Researcher: The target is a bacterial DUF2190 family protein: MKSFVQHGDTLTVVAPTAVGSGEGVLVGSIFGVAVTAAAGGANVPIKTTGVFNLAKTGSQEWNAGDLVYWDNANKRCTTVATGNALIGVAVAPVPDGAGDTIGRVRLNGAFGFPVAA

The starting nanobody, numbered sequentially like the target, is: EVQLLESGGGLVQPGGSLRLSCAASGRTDGIYIMAWFRQAPGKERELVSEIDHRGGTNYADSVKGRFTISRDNSKNTLYLQMNSLKPEDTAVYYCNALILRDLNFYTYWGQGTLVTVSS

This is the structural model for those sequences.
Amino acid sequence: MKSFVQHGDTLTVVAPTAVGSGEGVLVGSIFGVAVTAAAGGANVPIKTTGVFNLAKTGSQEWNAGDLVYWDNANKRCTTVATGNALIGVAVAPVPDGAGDTIGRVRLNGAFGFPVAA
Amino acid sequence: EVQLLESGGGLVQPGGSLRLSCAASGRTDGIYIMAWFRQAPGKERELVSEIDHRGGTNYADSVKGRFTISRDNSKNTLYLQMNSLKPEDTAVYYCNALILRDLNFYTYWGQGTLVTVSS
Repeated sequence: MKSFVQHGDTLTVVAPTAVGSGEGVLVGSIFGVAVTAAAGGANVPIKTTGVFNLAKTGSQEWNAGDLVYWDNANKRCTTVATGNALIGVAVAPVPDGAGDTIGRVRLNGAFGFPVAA
Repeated sequence: EVQLLESGGGLVQPGGSLRLSCAASGRTDGIYIMAWFRQAPGKERELVSEIDHRGGTNYADSVKGRFTISRDNSKNTLYLQMNSLKPEDTAVYYCNALILRDLNFYTYWGQGTLVTVSS
């Protein structure tokens, strides 16, 4: 099939800023997790599907199945939709403690859907 | 691993100032966020302020305008300048680090330093 280029579970994007390996990366509506570190302006492979531990805002209880959004200003996940981009779902609960700042997210494998402020 | 050691706590009168320090040692590569939390007796631990690896900061509403977070990357040291202190600021203050390393996140806590604001 001549129109097929590649599987879409890993994409190469231009890093908008310096990124660390395992950091969430949003480029327009493309969201993924960086496989390697990269300087801003450099190419970086990102995983657009899969289950990842990601930084999360504290003081926010998650339940399995909750929609998860990327807060690109603070570079972490939240269940607050407004002003953030839908990236997937929580696959495990997380307590609402101030120091509960890691969450497990299954990426939706589609676009990060921006939700207007 | 990472060790966090707080210092600079003490007794101060209302309206006074203190500067907290948190020295990070060990495997300090990959610091994603460093933060100050506090816990008053009988209360849950709360976020006071945080600074990310790019220098972005956030503050709790109750301390905004009075507290300033900063970091010296060359010394791996986090600071909290606390001005115009109130009795409500009395708490044990904890340093916290969120580390991104090897495609994973880890959290580390200091043992805390007591701040008492009392006449």

Modeller: All structures and effects on binding discussed here are computed predictions, not measurements.

Researcher: The binder's Asn58 in CDR2 and Asn104 in CDR3 hydrogen-bond to target Asn74 and Asn53, respectively. Is predicted binding worse or better with Asn58Arg/Asn104Lys?

Modeller: Far worse, and no reliable pose emerges. Long, positive side chains may overshoot these short polar contacts, and position 58 lies near target Arg76. The starting design remains the running best.

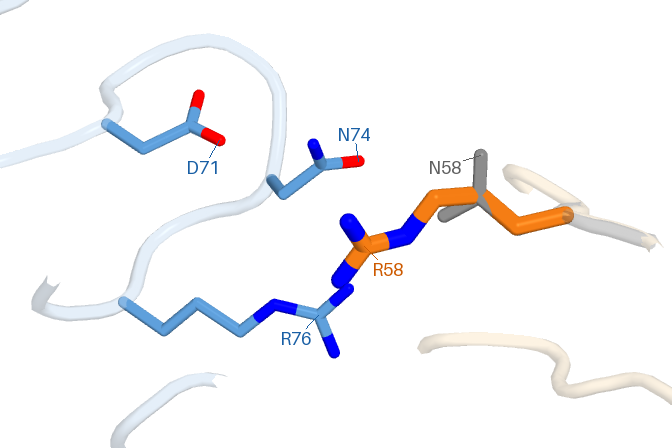
Asn58Arg with target Asp71, Asn74 and Arg76; the old side chain is gray, the new one orange and target residues blue. Throughout, dashed lines are the polar contacts of just the one model drawn; some don't hold up in repeat predictions, and the text doesn't count them.

Researcher: In the binder's CDR1, Tyr32 rests on target Glu23 and Ala55 and hydrogen-bonds to the Lys75 backbone. In CDR3, Leu100 covers target Ser21, Gly22 and Glu23. What is the net effect of Tyr32Leu/Leu100Gly?

Modeller: A large predicted loss, with the binder's placement uncertain. Leucine cannot make tyrosine's side-chain hydrogen bond and glycine has no side chain to pack, so both contacts probably suffer.

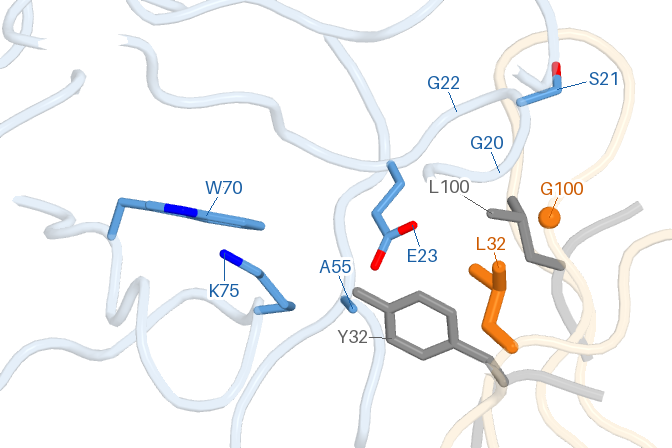
Tyr32Leu/Leu100Gly with target Ser21, Gly22, Glu23, Ala55 and Lys75.

Researcher: The binder's Arg54 in CDR2 lies against the like-charged target Lys75, Leu98 in CDR3 touches target Ile102, and Asn104 bonds to target Asn53. Is the interaction likely to be reinforced by Arg54Ile/Leu98Arg/Asn104Arg?

Modeller: No, likely badly undermined, with no dependable docking. Any relief of repulsion at 54 may be outweighed by placing a charge against greasy Ile102 or crowding the target's Asn53.

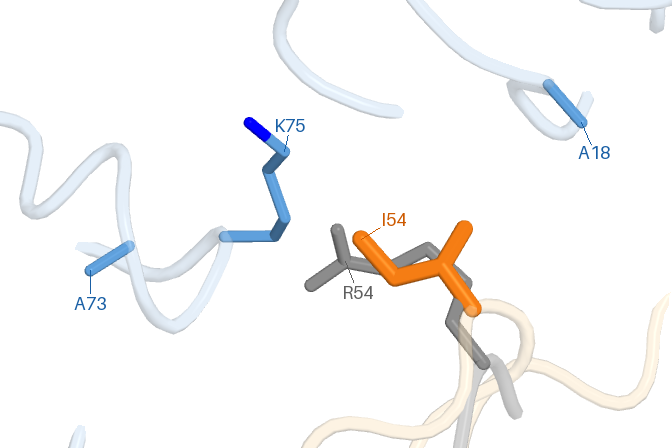
Arg54Ile with target Ala18, Ala73 and Lys75.

Researcher: Tyr32Arg/Leu103Thr/Asn104Ser alters the binder's contacts with target Glu23, Ala55 and Lys75 at 32, Ser21 and Gly22 at 103, and Asn53 at 104. Stronger binder, weaker binder or no change?

Modeller: A much weaker binder is predicted, without a settled pose. Arginine could in principle pair with target Glu23, but it lacks the ring, and the two shorter CDR3 residues may not reach their partners.

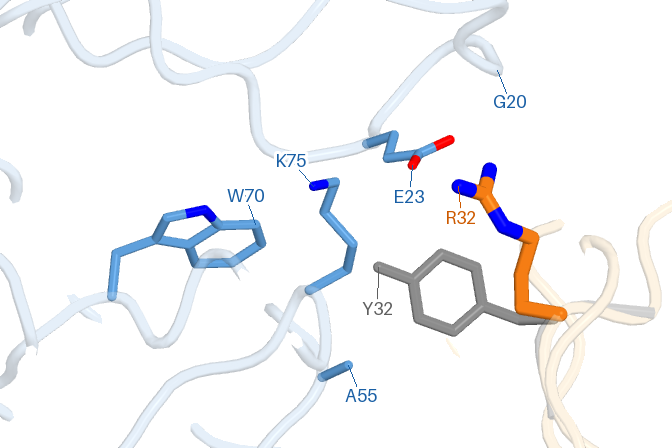
Tyr32Arg with target Glu23, Ala55, Trp70 and Lys75.

Researcher: Would ordering Tyr32Gly/Leu98Lys give me a better binder? It replaces the ring beside target Glu23 and Ala55 and the leucine on target Ile102.

Modeller: No, the prediction is a far worse one, and the complex is poorly defined. Glycine likely leaves a hollow where the ring was, while lysine brings charge to a nonpolar contact.

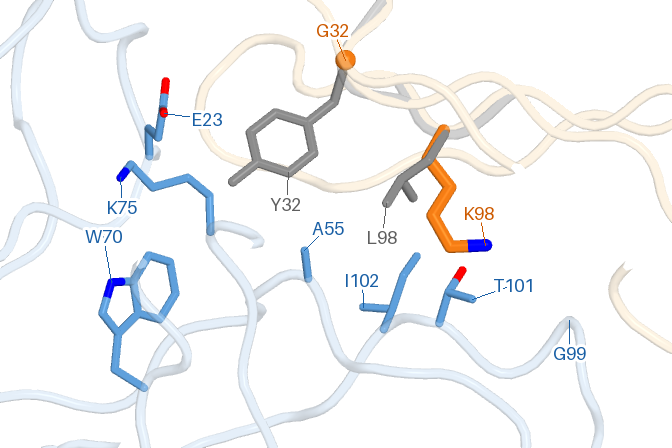
Tyr32Gly/Leu98Lys with target Glu23, Ala55, Lys75 and Ile102.

Researcher: The binder's Phe105 in CDR3 spreads over target Asn53, Leu54, Ala55 and Ile102, and Tyr32 shares that alanine. Is binding worse or better with Tyr32Met/Phe105Trp?

Modeller: Far worse in the prediction, which finds no convincing arrangement. Both replacements are hydrophobic, but methionine gives up the hydroxyl and tryptophan may be too broad for this patch.

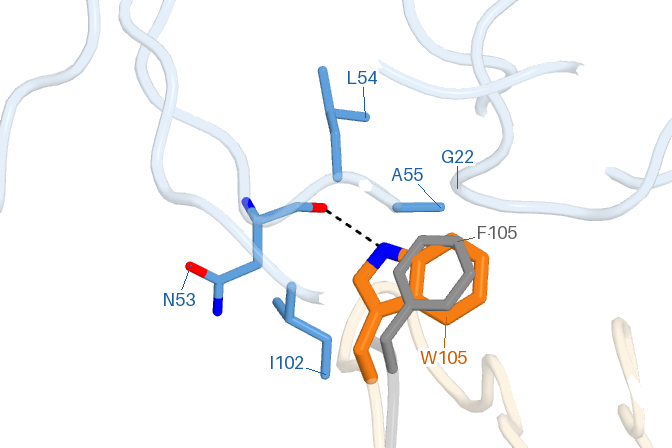
Phe105Trp with target Asn53, Leu54, Ala55 and Ile102.

Researcher: The binder's Asn58 bonds to target Asn74, Leu98 meets target Ile102, and Leu103 lies on target Ser21 and Gly22. What is the net effect of Asn58Ile/Leu98Arg/Leu103Ile?

Modeller: A heavy computed loss, with no trustworthy pose. Isoleucine at 58 cannot keep the hydrogen bond, and position 98 again carries a charge. The milder swap at 103 cannot be judged in that company.

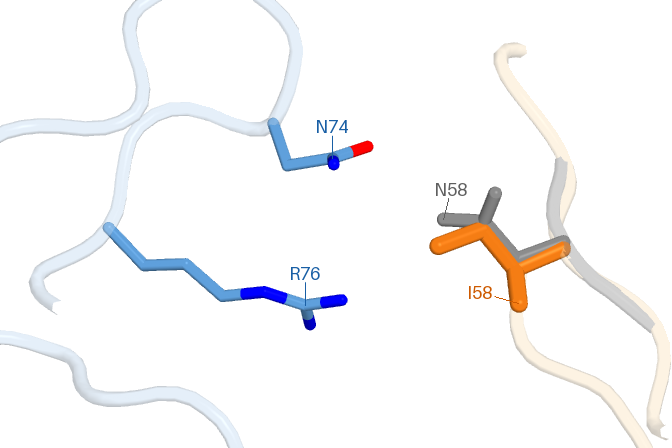
Asn58Ile with target Asn74 and Arg76.

Researcher: The binder's His53 in CDR2 only grazes target Glu23, while its Asn104 bonds to target Asn53. Is the interaction likely to be reinforced by His53Ala/Asn104Asp?

Modeller: Yes, likely reinforced, and this becomes the running best. The binder's Ala53 makes no lasting contact, and Asp104 keeps the hydrogen bond. Its Arg54 now forms a salt bridge with target Glu23, and its charge no longer sits close to that of target Lys75. Removing histidine may give the arginine room, and aspartate is a good acceptor of the same size as asparagine, but neither mutation can be credited alone.

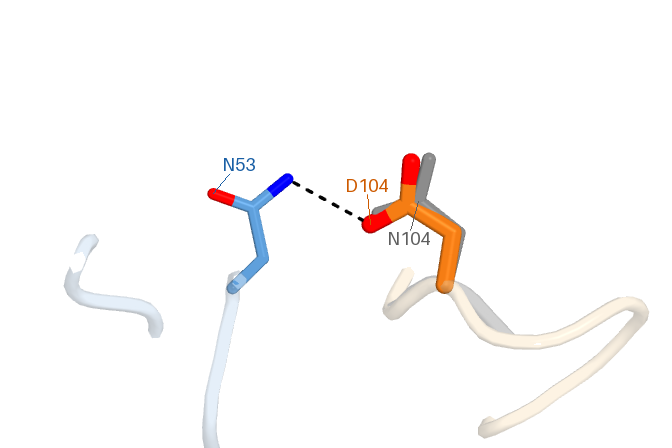
Asn104Asp with target Asn53.

Researcher: On that background, Tyr32Lys/Phe105Leu/Tyr106Phe changes the binder's two rings on target Ala55, plus a CDR3 tyrosine that brushes target Ile102. Stronger, weaker or no change?

Modeller: Much weaker, as modelled, and the binding position is unclear. Position 106 contributes little contact, so I suspect the other two, particularly the loss of Tyr32's packing and its bond to the target's Lys75 backbone.

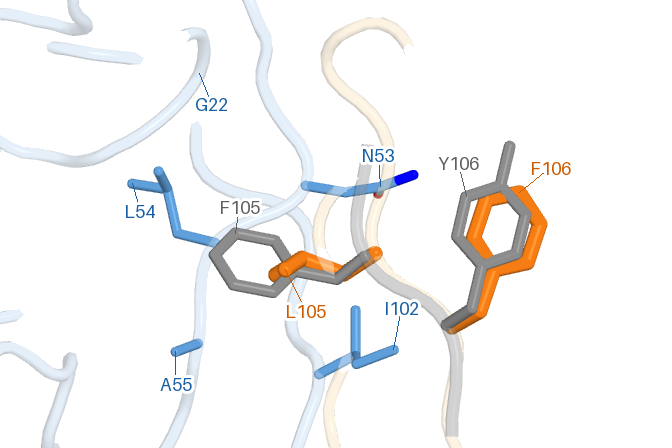
Phe105Leu/Tyr106Phe with target Asn53, Leu54, Ala55 and Ile102.

Researcher: The binder's Phe105 and Thr107 both press on target Ile102 from CDR3. Would ordering Phe105Pro/Thr107Pro give me a better binder?

Modeller: No, a far worse one is expected, with no credible docking. Proline restricts the backbone and removes its amide hydrogen, so two so close together may distort the loop. This design cannot tell us whether either is tolerable separately.

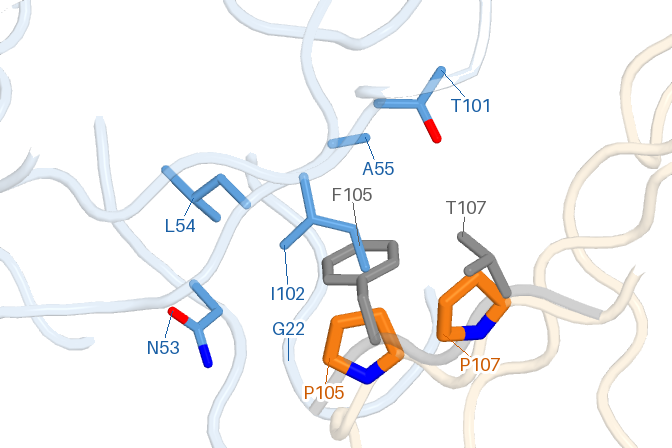
Phe105Pro/Thr107Pro with target Asn53, Leu54, Ala55 and Ile102.

Researcher: In the running best, Leu103 touches target Ser21 and Val35, and Tyr32 still meets target Glu23, Ala55 and Lys75. Is binding worse or better with Tyr32Arg/Leu103Thr?

Modeller: Predicted to be far worse, again without a firm pose. The pair fares poorly even with position 104 left alone, so the earlier serine is not needed to explain that loss. Threonine probably covers target Val35 less well, and arginine may fit the tyrosine's place badly.

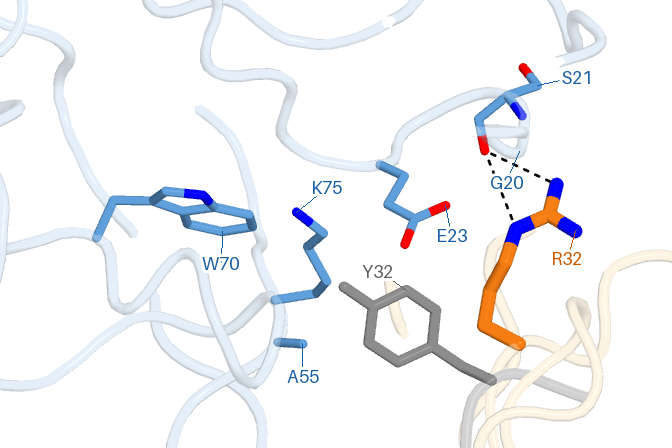
Tyr32Arg with target Glu23, Ala55, Trp70 and Lys75.

Researcher: In CDR2, the binder's Glu50 forms a salt bridge with target Arg76 and Asn58 bonds to target Asn74. Its Leu98 sits on target Ile102. What is the net effect of Glu50His/Asn58Lys/Leu98Pro?

Modeller: A large net loss is predicted, and the binder has no clear placement. Removing the acid and adding a lysine probably makes this face less welcoming to target Arg76, while proline may bend the base of CDR3.

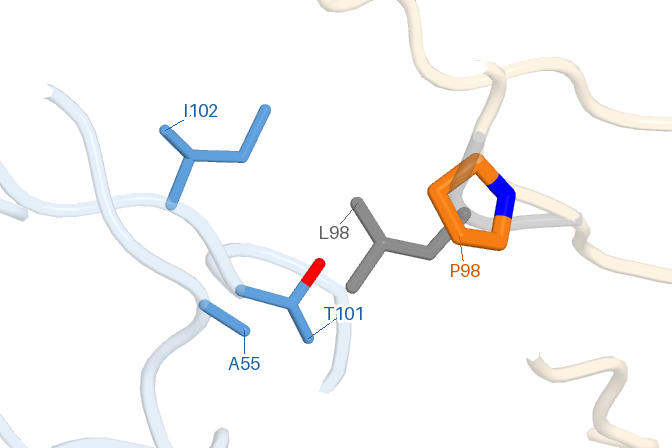
Leu98Pro with target Ala55, Thr101 and Ile102.

Researcher: The binder's Leu98 and Thr107 both contact target Ile102, and Tyr32 bonds to the target's Lys75 backbone. Is the interaction likely to be reinforced by Tyr32Lys/Leu98Phe/Thr107Tyr?

Modeller: No, likely severely undermined, and the pose is unresolved. Two new rings may crowd the isoleucine, although losing Tyr32 could be enough by itself.

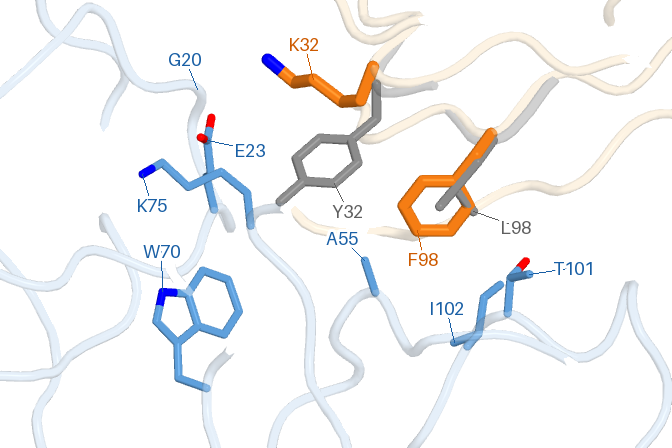
Tyr32Lys/Leu98Phe with target Glu23, Ala55, Lys75 and Ile102.

Researcher: Tyr32Trp/Asn58His/Leu100Asn changes the binder's ring on target Glu23 and Ala55, its bond to target Asn74, and its cover over target Ser21 to Glu23. Stronger, weaker or no change?

Modeller: Much weaker by prediction, with no well-defined complex. Tryptophan and histidine can hydrogen-bond, but with different geometry from the originals, and polar asparagine may pack less well than leucine.

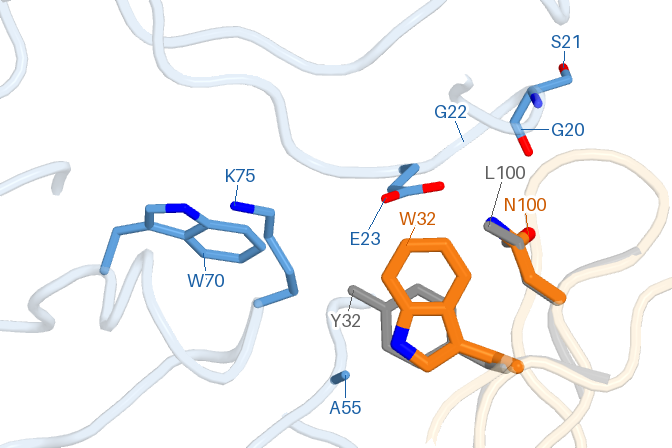
Tyr32Trp/Leu100Asn with target Ser21, Gly22, Glu23, Ala55 and Lys75.

Researcher: The binder's Leu103 touches target Ser21 and Val35, Asp104 bonds to target Asn53, and Thr107 meets target Ile102. Would ordering Leu103Gly/Asp104Gln/Thr107Leu give me a better binder?

Modeller: No, it is expected to be far worse, and its docking is doubtful. Glycine strips out a packing side chain, and glutamine may be too long for the hydrogen bond. Leucine seems chemically suited to target Ile102, but any benefit is hidden.

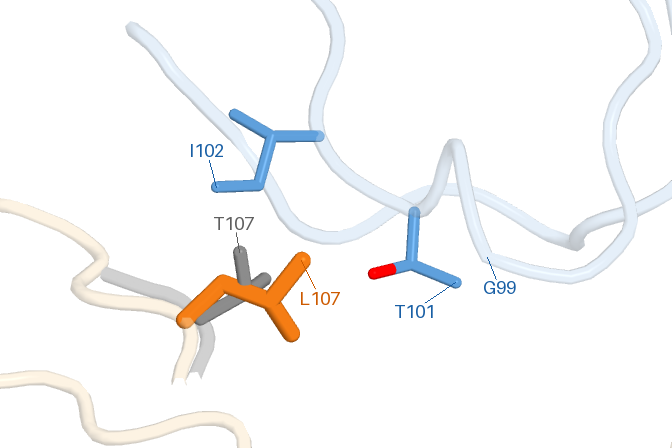
Thr107Leu with target Gly99, Thr101 and Ile102.

Researcher: The binder's Arg54 pairs with target Glu23 and leans on Lys75. Its Leu100 covers target Ser21 to Glu23, and its Phe105 covers target Asn53 to Ala55 and Ile102. Is binding worse or better with Arg54Glu/Leu100Phe/Phe105Pro?

Modeller: Better, according to the prediction, so this is the new running best. Glu54 gives up the salt bridge and rests against target Thr17. Phe100 lies on target Gly22 and Glu23, Pro105 keeps contact with target Asn53 and Ile102, and Tyr32 gains packing against target Lys75.

A flat ring may suit the surface over glycine, and an acid may be more comfortable near the lysine, though the contacts do not fully explain the gain or separate the mutations. Proline is evidently tolerated at 105 here, which casts suspicion on Thr107Pro, or the pairing, in the double-proline design.

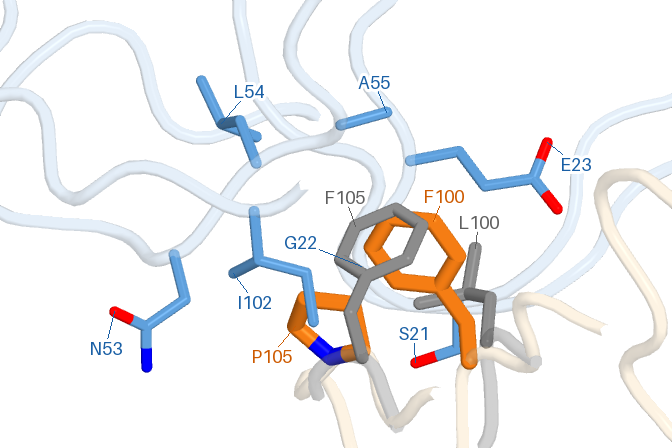
Phe105Pro/Leu100Phe with target Gly22, Glu23, Asn53 and Ile102.

Researcher: Now the binder's Pro105 touches target Asn53 and Ile102, Thr107 shares that isoleucine, and Ile33 in CDR1 just skims target Arg76. What is the net effect of Ile33Gln/Pro105His/Thr107His?

Modeller: A steep predicted loss, leaving no reliable pose. Two polar rings may fit poorly around target Ile102, and glutamine could disturb CDR1 beside Tyr32.

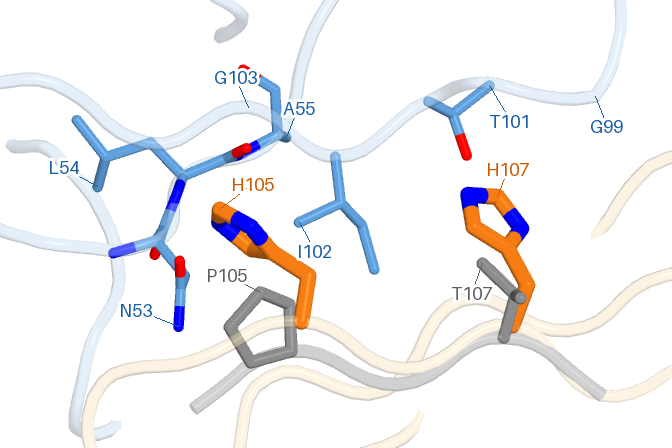
Pro105His/Thr107His with target Asn53, Leu54, Ala55 and Ile102.

Researcher: The binder's Phe100 lies on target Gly22 and Glu23, Leu103 on target Ser21, Gly22 and Val35, and Pro105 on target Asn53 and Ile102. Is the interaction likely to be reinforced by Phe100Leu/Leu103Gly/Pro105Leu?

Modeller: No, likely greatly undermined, with the placement uncertain. Leucine at 100 served in earlier running bests, so the likelier causes are the lost packing at 103 and a loop loosened by gaining glycine and losing proline.

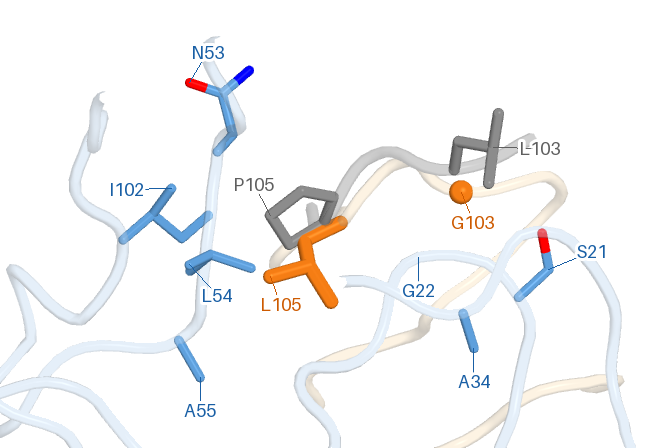
Pro105Leu/Leu103Gly with target Ser21, Gly22, Asn53 and Ile102.

Researcher: Which design is best overall, and what does this target want?

Modeller: The best carries His53Ala/Arg54Glu/Leu100Phe/Asn104Asp/Phe105Pro. It has a confidently modelled interface and is predicted to bind far better than the start: EVQLLESGGGLVQPGGSLRLSCAASGRTDGIYIMAWFRQAPGKERELVSEIDAEGGTNYADSVKGRFTISRDNSKNTLYLQMNSLKPEDTAVYYCNALIFRDLDPYTYWGQGTLVTVSS

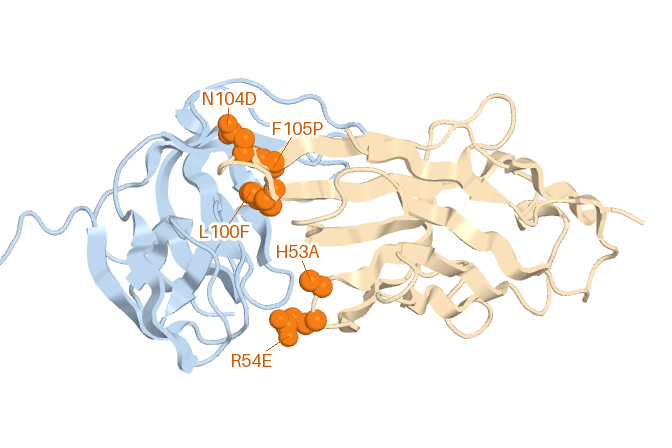
The final complex, with the target pale blue, the binder pale orange and side chains that differ from the start as orange spheres.

The predictions favor keeping the binder's Tyr32, with its ring against target Glu23, Ala55 and Lys75 and a hydrogen bond to that lysine's backbone. Every design replacing it fares much worse, though each carries other mutations too.

They also favor compact contacts around target Ile102, from the binder's Leu98, Pro105 and Thr107, and hydrophobic cover over target Ser21, Gly22, Glu23 and Val35, shared between Phe100 and Leu103. The framework's Phe37 and Trp109 lie against the target loop at Gly99, but are never varied.

For polar contacts, the favored binder residues are Glu50 facing target Arg76, Asn58 facing target Asn74, and the short acceptor Asp104 facing target Asn53. The best design also has a small residue at binder position 53 and an acid at 54.

The predictions argue against adding positive charge at 32, 58, 98 or 104, shrinking Leu103, or putting rings at 107. Since all the mutations come in groups, these are inferred preferences rather than isolated effects.